User: A glycine, bare of any side chain, sits among hydrophobic residues and lysines at this site on a pentapeptide repeat-containing protein from unclassified Okeania.

Target sequence: MADKSIKSGTSKASNFVTGSVGGNVTASINKLPDSSEPNKPGIKEALTQLQKAIEADSNLTQKYKEKALKQLQSLAEAGKNPQGNQEIAEKAIIFLKGLFTGIPKTAKLIEQWEKLLPAIASFFGFEN

Starting minibinder, 64 residues: NPPTLRELLKRAAEEFMRMVEEDPKLLAYPEDEDPAADALIDDEFETAYFAAKAYAKELAEDEQ

Here is the predicted structure of the unmutated complex.
């Protein structure tokens, strides 16, 4: 267990590199349709940008960053059938909206969230 | 009519209130408690809790 403590210290960096969760999110996003136009980001680009913003954020604790990425993965998986998976998408969106409530408006994550949310909501058939 | 995100937040906040009425001890669960205790909180409760938090913020912002 002492070795695990040292490995946990190093593993803190490893565990919270978000590699395994981030890899799962990336894999799920990659299955979504591409935007055919470079100036009109589709759902794939929107969720990719949100993933990057979550991973780079300094306001969320490690625990909540992992939870946010889990919800983003659910949102990406729901995107394979946006009409059929509205309930899953709803839960992910409102979770993220609530989780982000305490983050300063000047944070890059909040800027990206506010920019991307209308397109994400519209993709799943919600009005923003 | 498609639902708005605000309507979805309201709905989830109402679900949170129903959960708490059924089990008032849920109000005593802190966000950063022991990970083992945190693992006992299911995804439905946590989603409803965060939705209620977001909805309360939106109501406060509407007050002018």
């Amino acid at each position: 267990m002492a070795d695990k403590s040292i490995k946990s210290g190093t593993s803190k960096a490893s565990n919270f590199v978000t590699g395994s969760v981030g890899g799962n999110v990336t894999a799920s996003i990659n299955k979504l349709p591409d935007s055919s136009e470079p100036n009109k980001p589709g759902i794939k680009e929107a969720l990719t940008q949100l993933q990057k913003a979550i991973e780079a954020d300094s306001n969320l604790t490690q625990k909540y960053k992992e939870k946010a990425l889990k919800q983003l993965q659910s949102l990406a998986e729901a995107g394979k059938n946006p009409q059929g998976n509205q309930e899953i998408a709803e839960k992910a969106i409102i979770f993220l909206k609530g989780l982000f409530t305490g983050i300063p408006k000047t944070a890059k994550l909040i800027e990206q969230w506010e920019k991307l949310l209308p397109a994400i909501a519209s993709f799943f058939g919600f009005e923003n | 009519n498609p639902p708005t995100l605000r309507e979805l937040l309201k709905r989830a906040a109402e679900e949170f209130m129903r959960m708490v009425e059924e089990d008032p001890k849920l109000l005593a669960y802190p966000e950063d408690e022991d990970p083992a205790a945190d693992a006992l909180i299911d995804d439905e409760f946590e989603t409803a809790y965060f939705a209620a938090k977001a909805y309360a913020k939106e109501l406060a912002e509407d007050e002018q």

How do the two meet?

Advisor: The binder's N-terminal loop and helix 1 lie against target Ile94, Phe126 and Glu127, while helix 4 covers target Phe95 and that glycine, Gly98. All structures here are predicted, and every verdict on binding comes from scoring their interfaces, not from measurement. Each mutant is compared with the baseline, the best design so far.

User: What does L5H/K53M do?

Advisor: It ranks worse. In the baseline, binder Leu5 in helix 1 nestles among target Ile93, Leu117, Ala121 and Phe126, while Lys53 in helix 4 only grazes target Gly98. The mutant cannot be placed reliably. Polar histidine may suit that greasy patch poorly, though neither mutation is isolated.

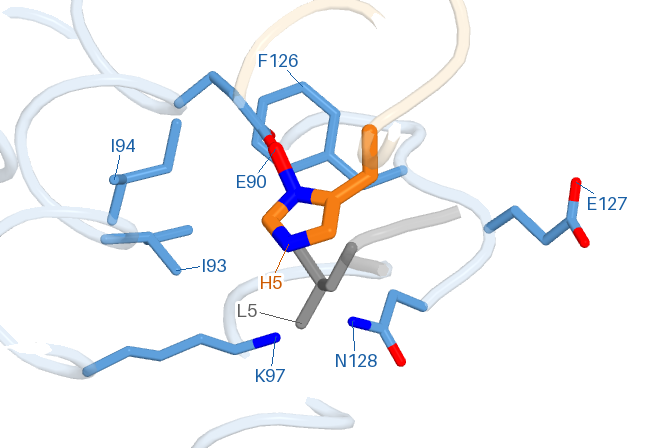
L5H near target Ile93 and Phe126, with the old side chain gray, the new one orange and target residues blue. These views use one predicted model apiece and draw its polar contacts as dashes; the text follows the consensus of the predictions, so the two can differ.

User: And A51G/E58R?

Advisor: The predicted effect is negative. On helix 4, Ala51 rests against target Ile94 and Glu58 forms a salt bridge with target Lys97. Arginine could repel that lysine, but there is no dependable structure to show it.

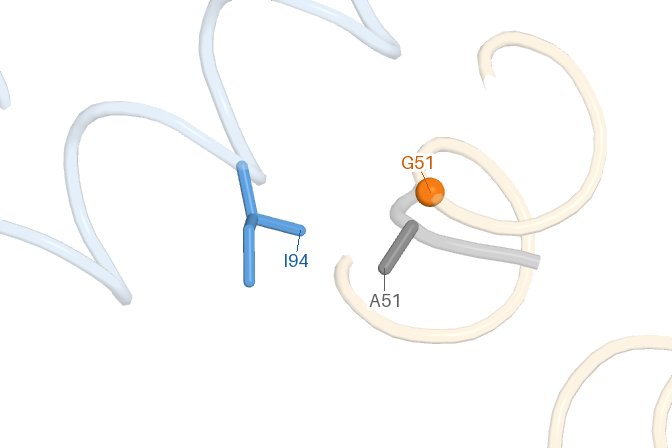
A51G beside target Ile94.

User: What about A51G alone?

Advisor: This mutant ranks far better and becomes the baseline. Without its methyl group, binder position 51 only brushes target Ile94, which may let helix 4 settle more comfortably. It also points to E58R as the liability in the previous pair.

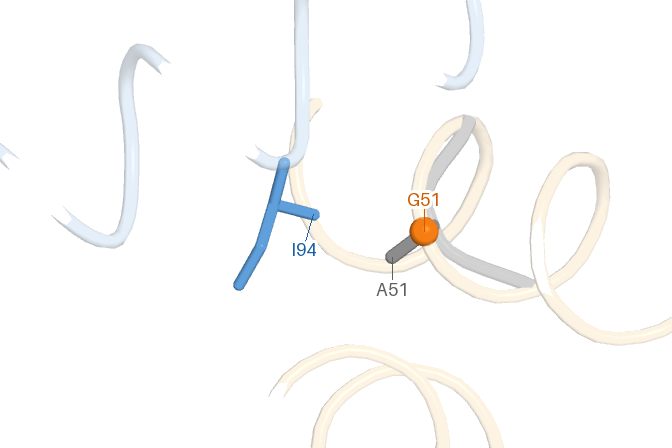
The single mutation A51G, with target Ile94.

User: How does D32Q/G51M fare?

Advisor: Predicted binding is far weaker. Binder loop residue Asp32 has only glancing contact with target Lys63, as Gly51 does with target Ile94, and the mutant's placement is uncertain. Methionine plausibly overfills a tight spot, although D32Q may contribute.

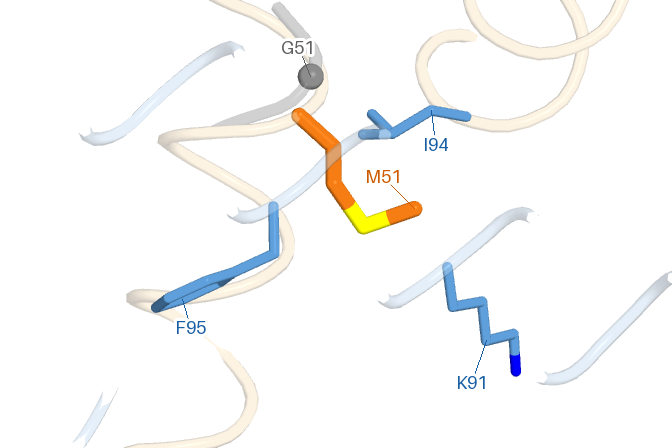
G51M among target Lys91, Ile94 and Phe95.

User: What happens with P3W?

Advisor: The rank is about the same, so the baseline stays. In the N-terminal loop, Pro3 lies against target Phe126 and shares a backbone hydrogen bond with target Glu127; tryptophan merely skims both. Binder Pro2 also loses its contact with Glu127, while binder Tyr29 gains a hydrogen bond to target Tyr64, perhaps compensating.

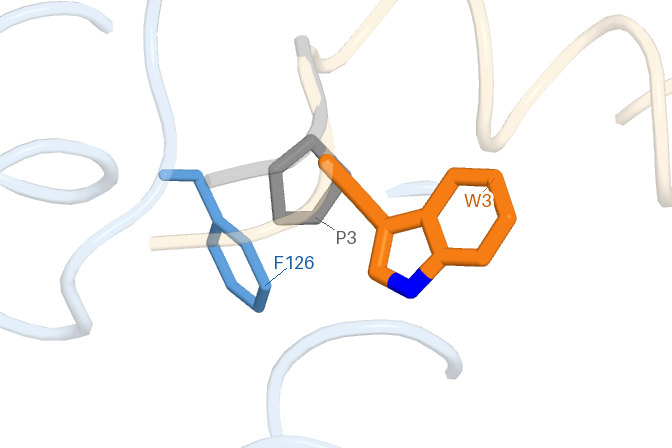
P3W next to target Phe126.

User: And P2K/A12V?

Advisor: It is inferior by the score. Binder loop position 2 shifts from target Glu127 to Gly125. In helix 1, Val12 meets target Ile94 more fully than alanine does and Leu5 gains target Ile93, but Leu8 loses its contact with Ile94. These trades do not clearly explain the decline.

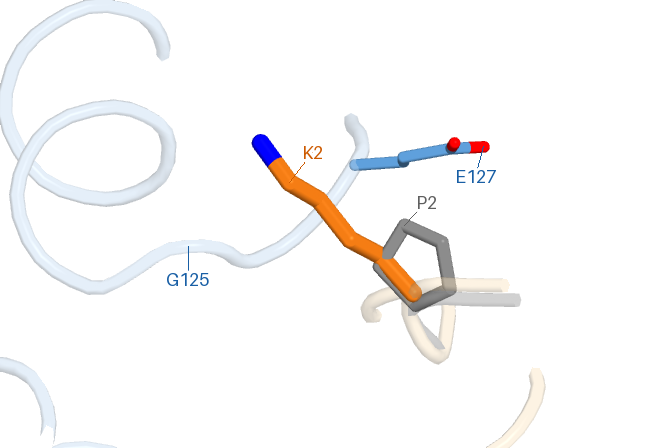
P2K with target Gly125 and Glu127.

User: What comes of E46Q/A54I?

Advisor: By the model, it is far less likely to bind. On the baseline's helix 4, Glu46 pairs with target Lys67 and touches target Phe95, while Ala54 sits against target Lys97. No trustworthy arrangement emerges for the mutant. Either the lost charge or isoleucine's branched bulk could be responsible.

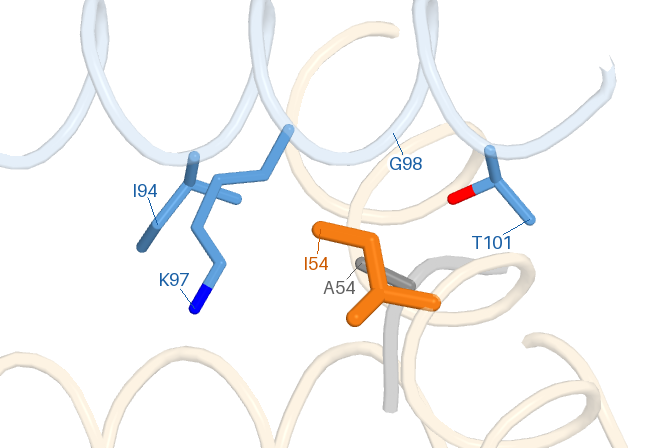
A54I near target Lys97, Gly98 and Thr101.

User: And A54Q/E58W?

Advisor: That pair ranks far worse. Binder Ala54 and Glu58 both engage target Lys97, one by packing and one by charge. The mutations enlarge the first and neutralize the second, which may dislodge this end of helix 4, but the geometry is unresolved.

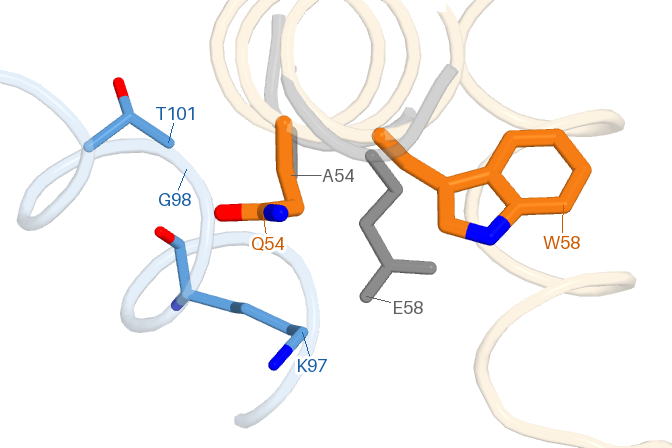
A54Q/E58W alongside target Lys97, Gly98 and Thr101.

User: What does F50S do?

Advisor: The predicted effect is strongly negative. Binder Phe50 spreads its ring from helix 4 over target Phe95, Gly98 and Leu99, and with serine the model finds no convincing complex. The target's glycine probably leaves a hollow that a ring fills and a small polar group cannot.

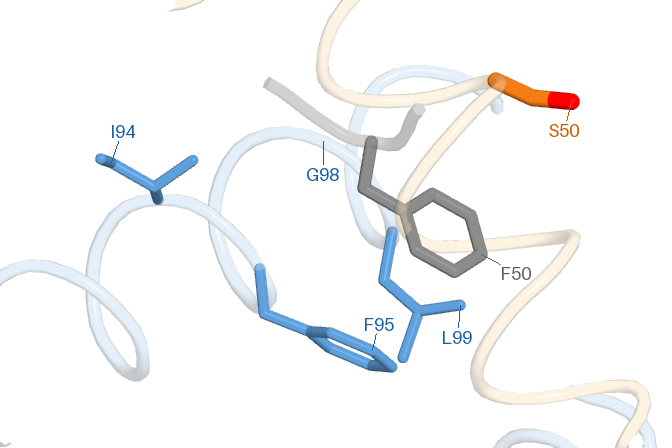
F50S laid onto the earlier design's pose, with target Phe95, Gly98 and Leu99.

User: How about T47G/F50N?

Advisor: It is far inferior by the score. The binder gives up Thr47, which leans from helix 4 onto target Lys91, along with the Phe50 ring, and has no reliable placement. Given F50S, losing the ring may be enough; the share due to T47G is unknown.

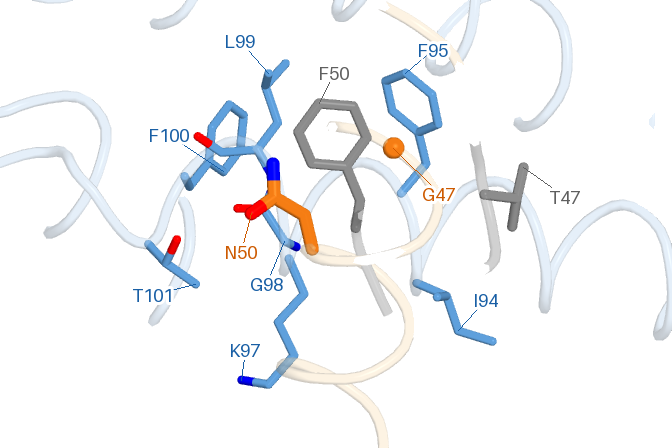
T47G/F50N laid onto the earlier design's pose, near target Ile94, Phe95 and Gly98.

User: And T47I?

Advisor: Predicted binding is stronger, and T47I joins A51G in the baseline. Where threonine contacts target Lys91, isoleucine also reaches target Ile94 and Phe95. Trading a hydroxyl for more hydrocarbon seems to suit this nonpolar surface.

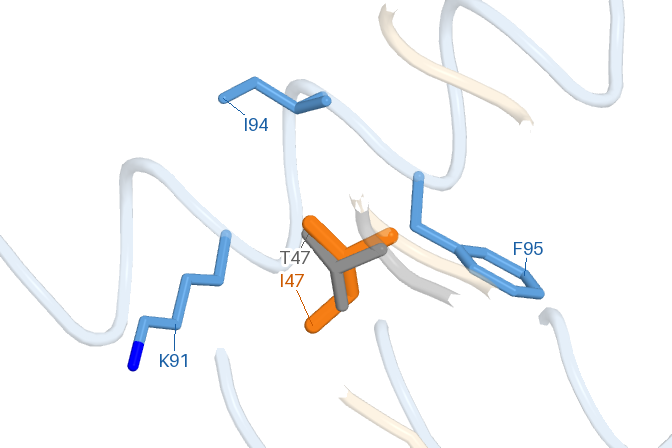
T47I with target Lys91, Ile94 and Phe95.

User: What is the verdict on F50Q/K53M?

Advisor: It ranks far worse. Binder Phe50 covers target Tyr64, Phe95, Gly98 and Leu99, whereas Lys53 just brushes target Gly98 and Thr101. The mutant's binding mode is uncertain, but another polar replacement for the ring is the likelier cause.

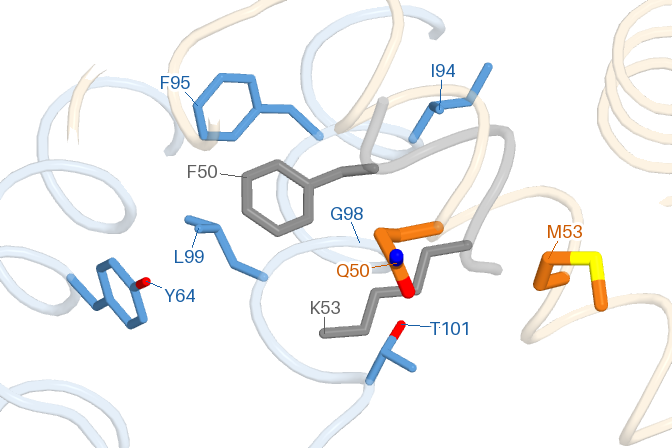
F50Q/K53M near target Tyr64, Phe95, Gly98 and Thr101.

User: And P2N/G51W?

Advisor: The model makes this one far less likely to bind. In the baseline, Pro2 rests on target Glu127 and Gly51 lies just within reach of target Ile94. The mutant cannot be positioned with confidence. Crowding at binder position 51 would fit both tryptophan and methionine, though each comes with a second mutation.

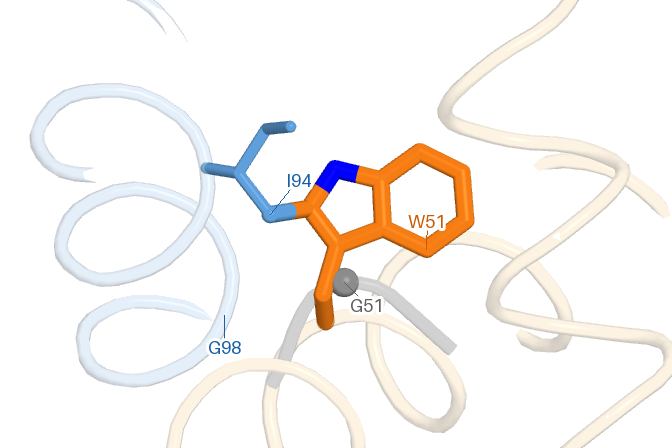
G51W beside target Ile94 and Gly98.

User: What about K53G?

Advisor: Predicted binding is weaker. Binder position 53 loses its light touch on target Gly98 and Thr101, although binder Pro3 gains packing with target Phe126 and binder Lys57 a hydrogen bond to the Thr101 backbone. The contacts explain little; a second glycine so near Gly51 may destabilize helix 4.

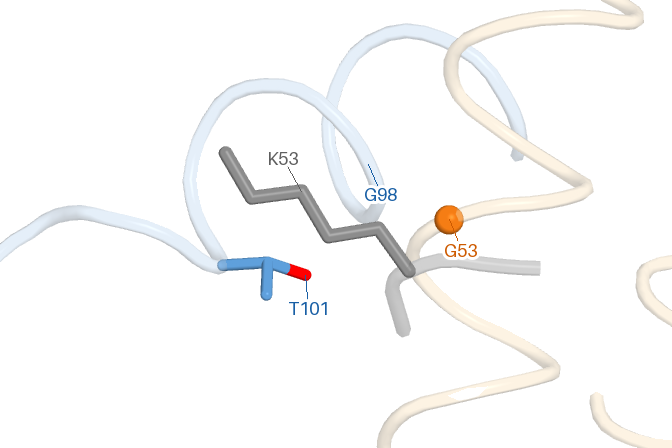
K53G with target Gly98 and Thr101.

User: How does L9D/I47W do?

Advisor: Its predicted effect is large and negative. Leu9 in helix 1 lies against target Ile94 and Lys97, and binder Ile47 against target Lys91, Ile94 and Phe95. With no credible mutant structure, both are suspects: aspartate brings charge to a nonpolar contact, and tryptophan may be too big.

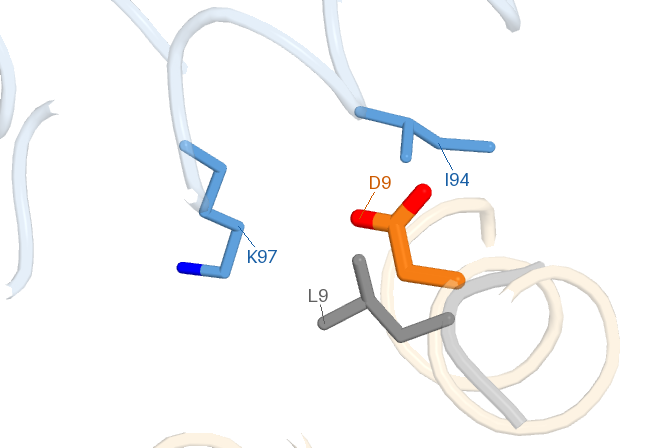
L9D laid onto the earlier design's pose, beside target Ile94 and Lys97.

User: And D32S/E63Q?

Advisor: It is superior by the score, and both mutations carry forward. Binder Asp32 has no consistent partner in the baseline, but Ser32 makes backbone hydrogen bonds with target Lys63 and Tyr64. Nearby, binder Tyr29 gains a hydrogen bond to that tyrosine and Glu31 packs against it. Binder position 63, at the end of helix 4, makes no lasting contact either way, so a better seated loop is a plausible but unproven reason.

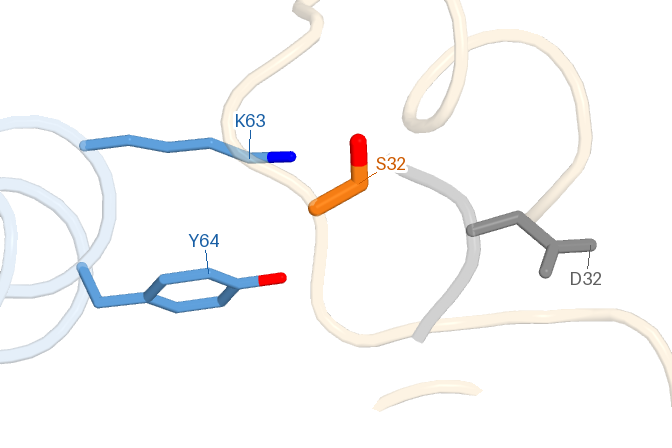
D32S near target Lys63 and Tyr64, with the old binder laid onto the new pose.

User: What does L5F do?

Advisor: It ranks worse. Binder Leu5 contacts target Leu117, Ala121 and Phe126, with a backbone hydrogen bond to Glu127. Phenylalanine picks up target Ile93 but loses Leu117 and that bond. Binder Pro3, Leu8 and Glu31 also lose interactions, suggesting that the ring, though hydrophobic, has an awkward shape for this patch.

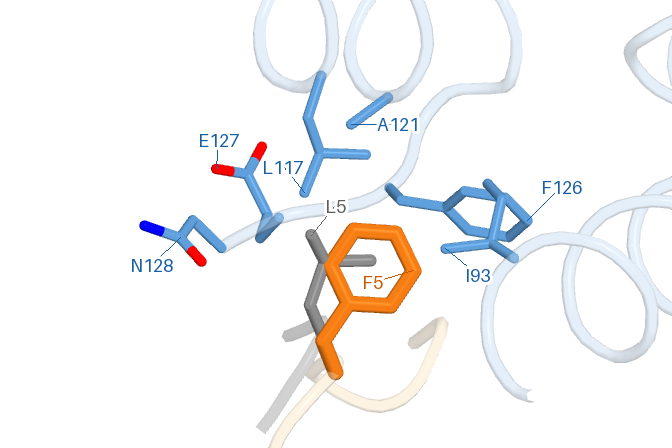
L5F among target Ile93, Leu117, Ala121 and Phe126.

User: And E44Q/I47F?

Advisor: Binding is predicted to be far weaker. On helix 4, Glu44 has a faint contact with target Lys91 that neutral glutamine lacks. Binder Phe47 keeps Lys91 and reaches target Gln71 and Phe95, but leaves Ile94. An oversized ring, a lost charge attraction or both could account for the drop.

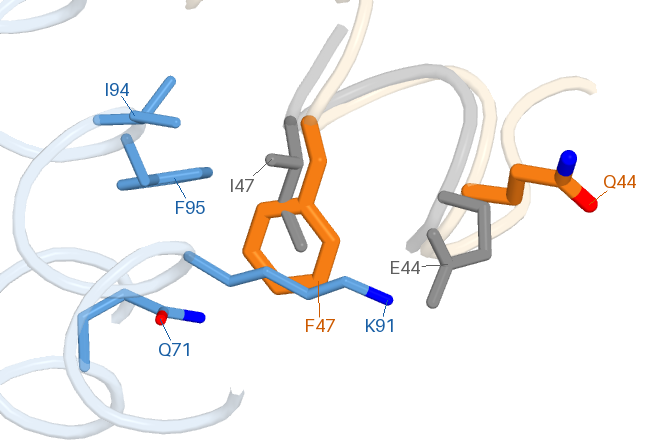
E44Q/I47F with target Gln71, Lys91, Ile94 and Phe95.

User: How about E15R/D43E?

Advisor: By the model, it is more likely to bind, and it becomes the baseline. Neither original residue holds a steady contact. Glu43 in helix 4, one methylene longer than aspartate, hydrogen-bonds to target Gln71, while Arg15 in helix 1 grazes target Glu90 and Ile94. Binder Asp38 gains packing with target Lys63, and binder Tyr29 loses its bond to target Tyr64. Longer reach and a positive charge near Glu90 may both help.

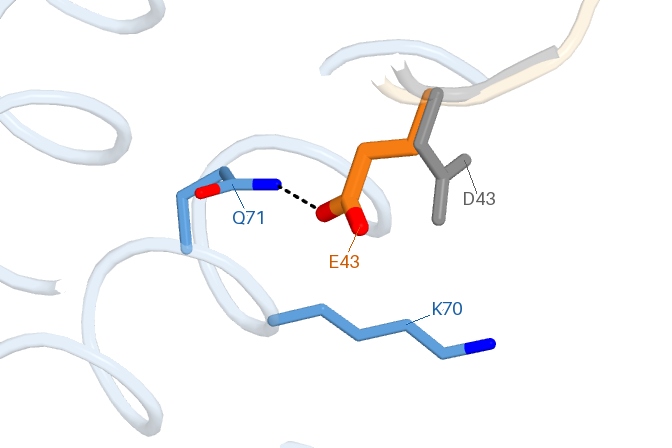
D43E beside target Lys70 and Gln71.

User: Which design ranks best overall?

Advisor: The one carrying E15R/D32S/D43E/T47I/A51G/E63Q. It ranks far better than the start, and its interface is predicted with confidence.

Its sequence: NPPTLRELLKRAAERFMRMVEEDPKLLAYPESEDPAADALIDEEFEIAYFGAKAYAKELAEDQQ

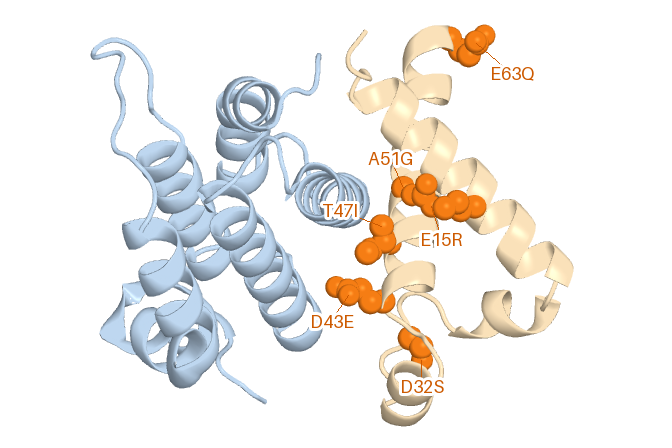
The whole final complex, with the target pale blue, the binder pale orange and side chains that differ from the start as orange spheres.

User: What does this target want from a binder?

Advisor: The predictions favor a closely fitted hydrophobic center on helix 4: Phe50 over target Tyr64, Phe95, Gly98 and Leu99, Ile47 against target Lys91, Ile94 and Phe95, and glycine at binder position 51. In helix 1, leucine at position 5 suits the patch around target Leu117 and Phe126. Single mutations support each of these choices.

Around that center, the evidence comes from contacts and paired mutations. It favors keeping binder Leu9 and a small Ala54 beside target Lys97, with acidic side chains facing the lysines: binder Asp38, Glu44, Glu46 and Glu58 pair with target Lys63, Lys91, Lys67 and Lys97, respectively. Binder Ser32 and Glu43 add hydrogen bonds to target Lys63 and Gln71.

On the binder, the predictions disfavor polar replacements for Phe50, phenylalanine at 5 and glycine at 53. Less certainly, because the mutations come in pairs, they also argue against bulk at 51 or 54, aromatic rings at 47, an acid at 9 and a positive charge at 58.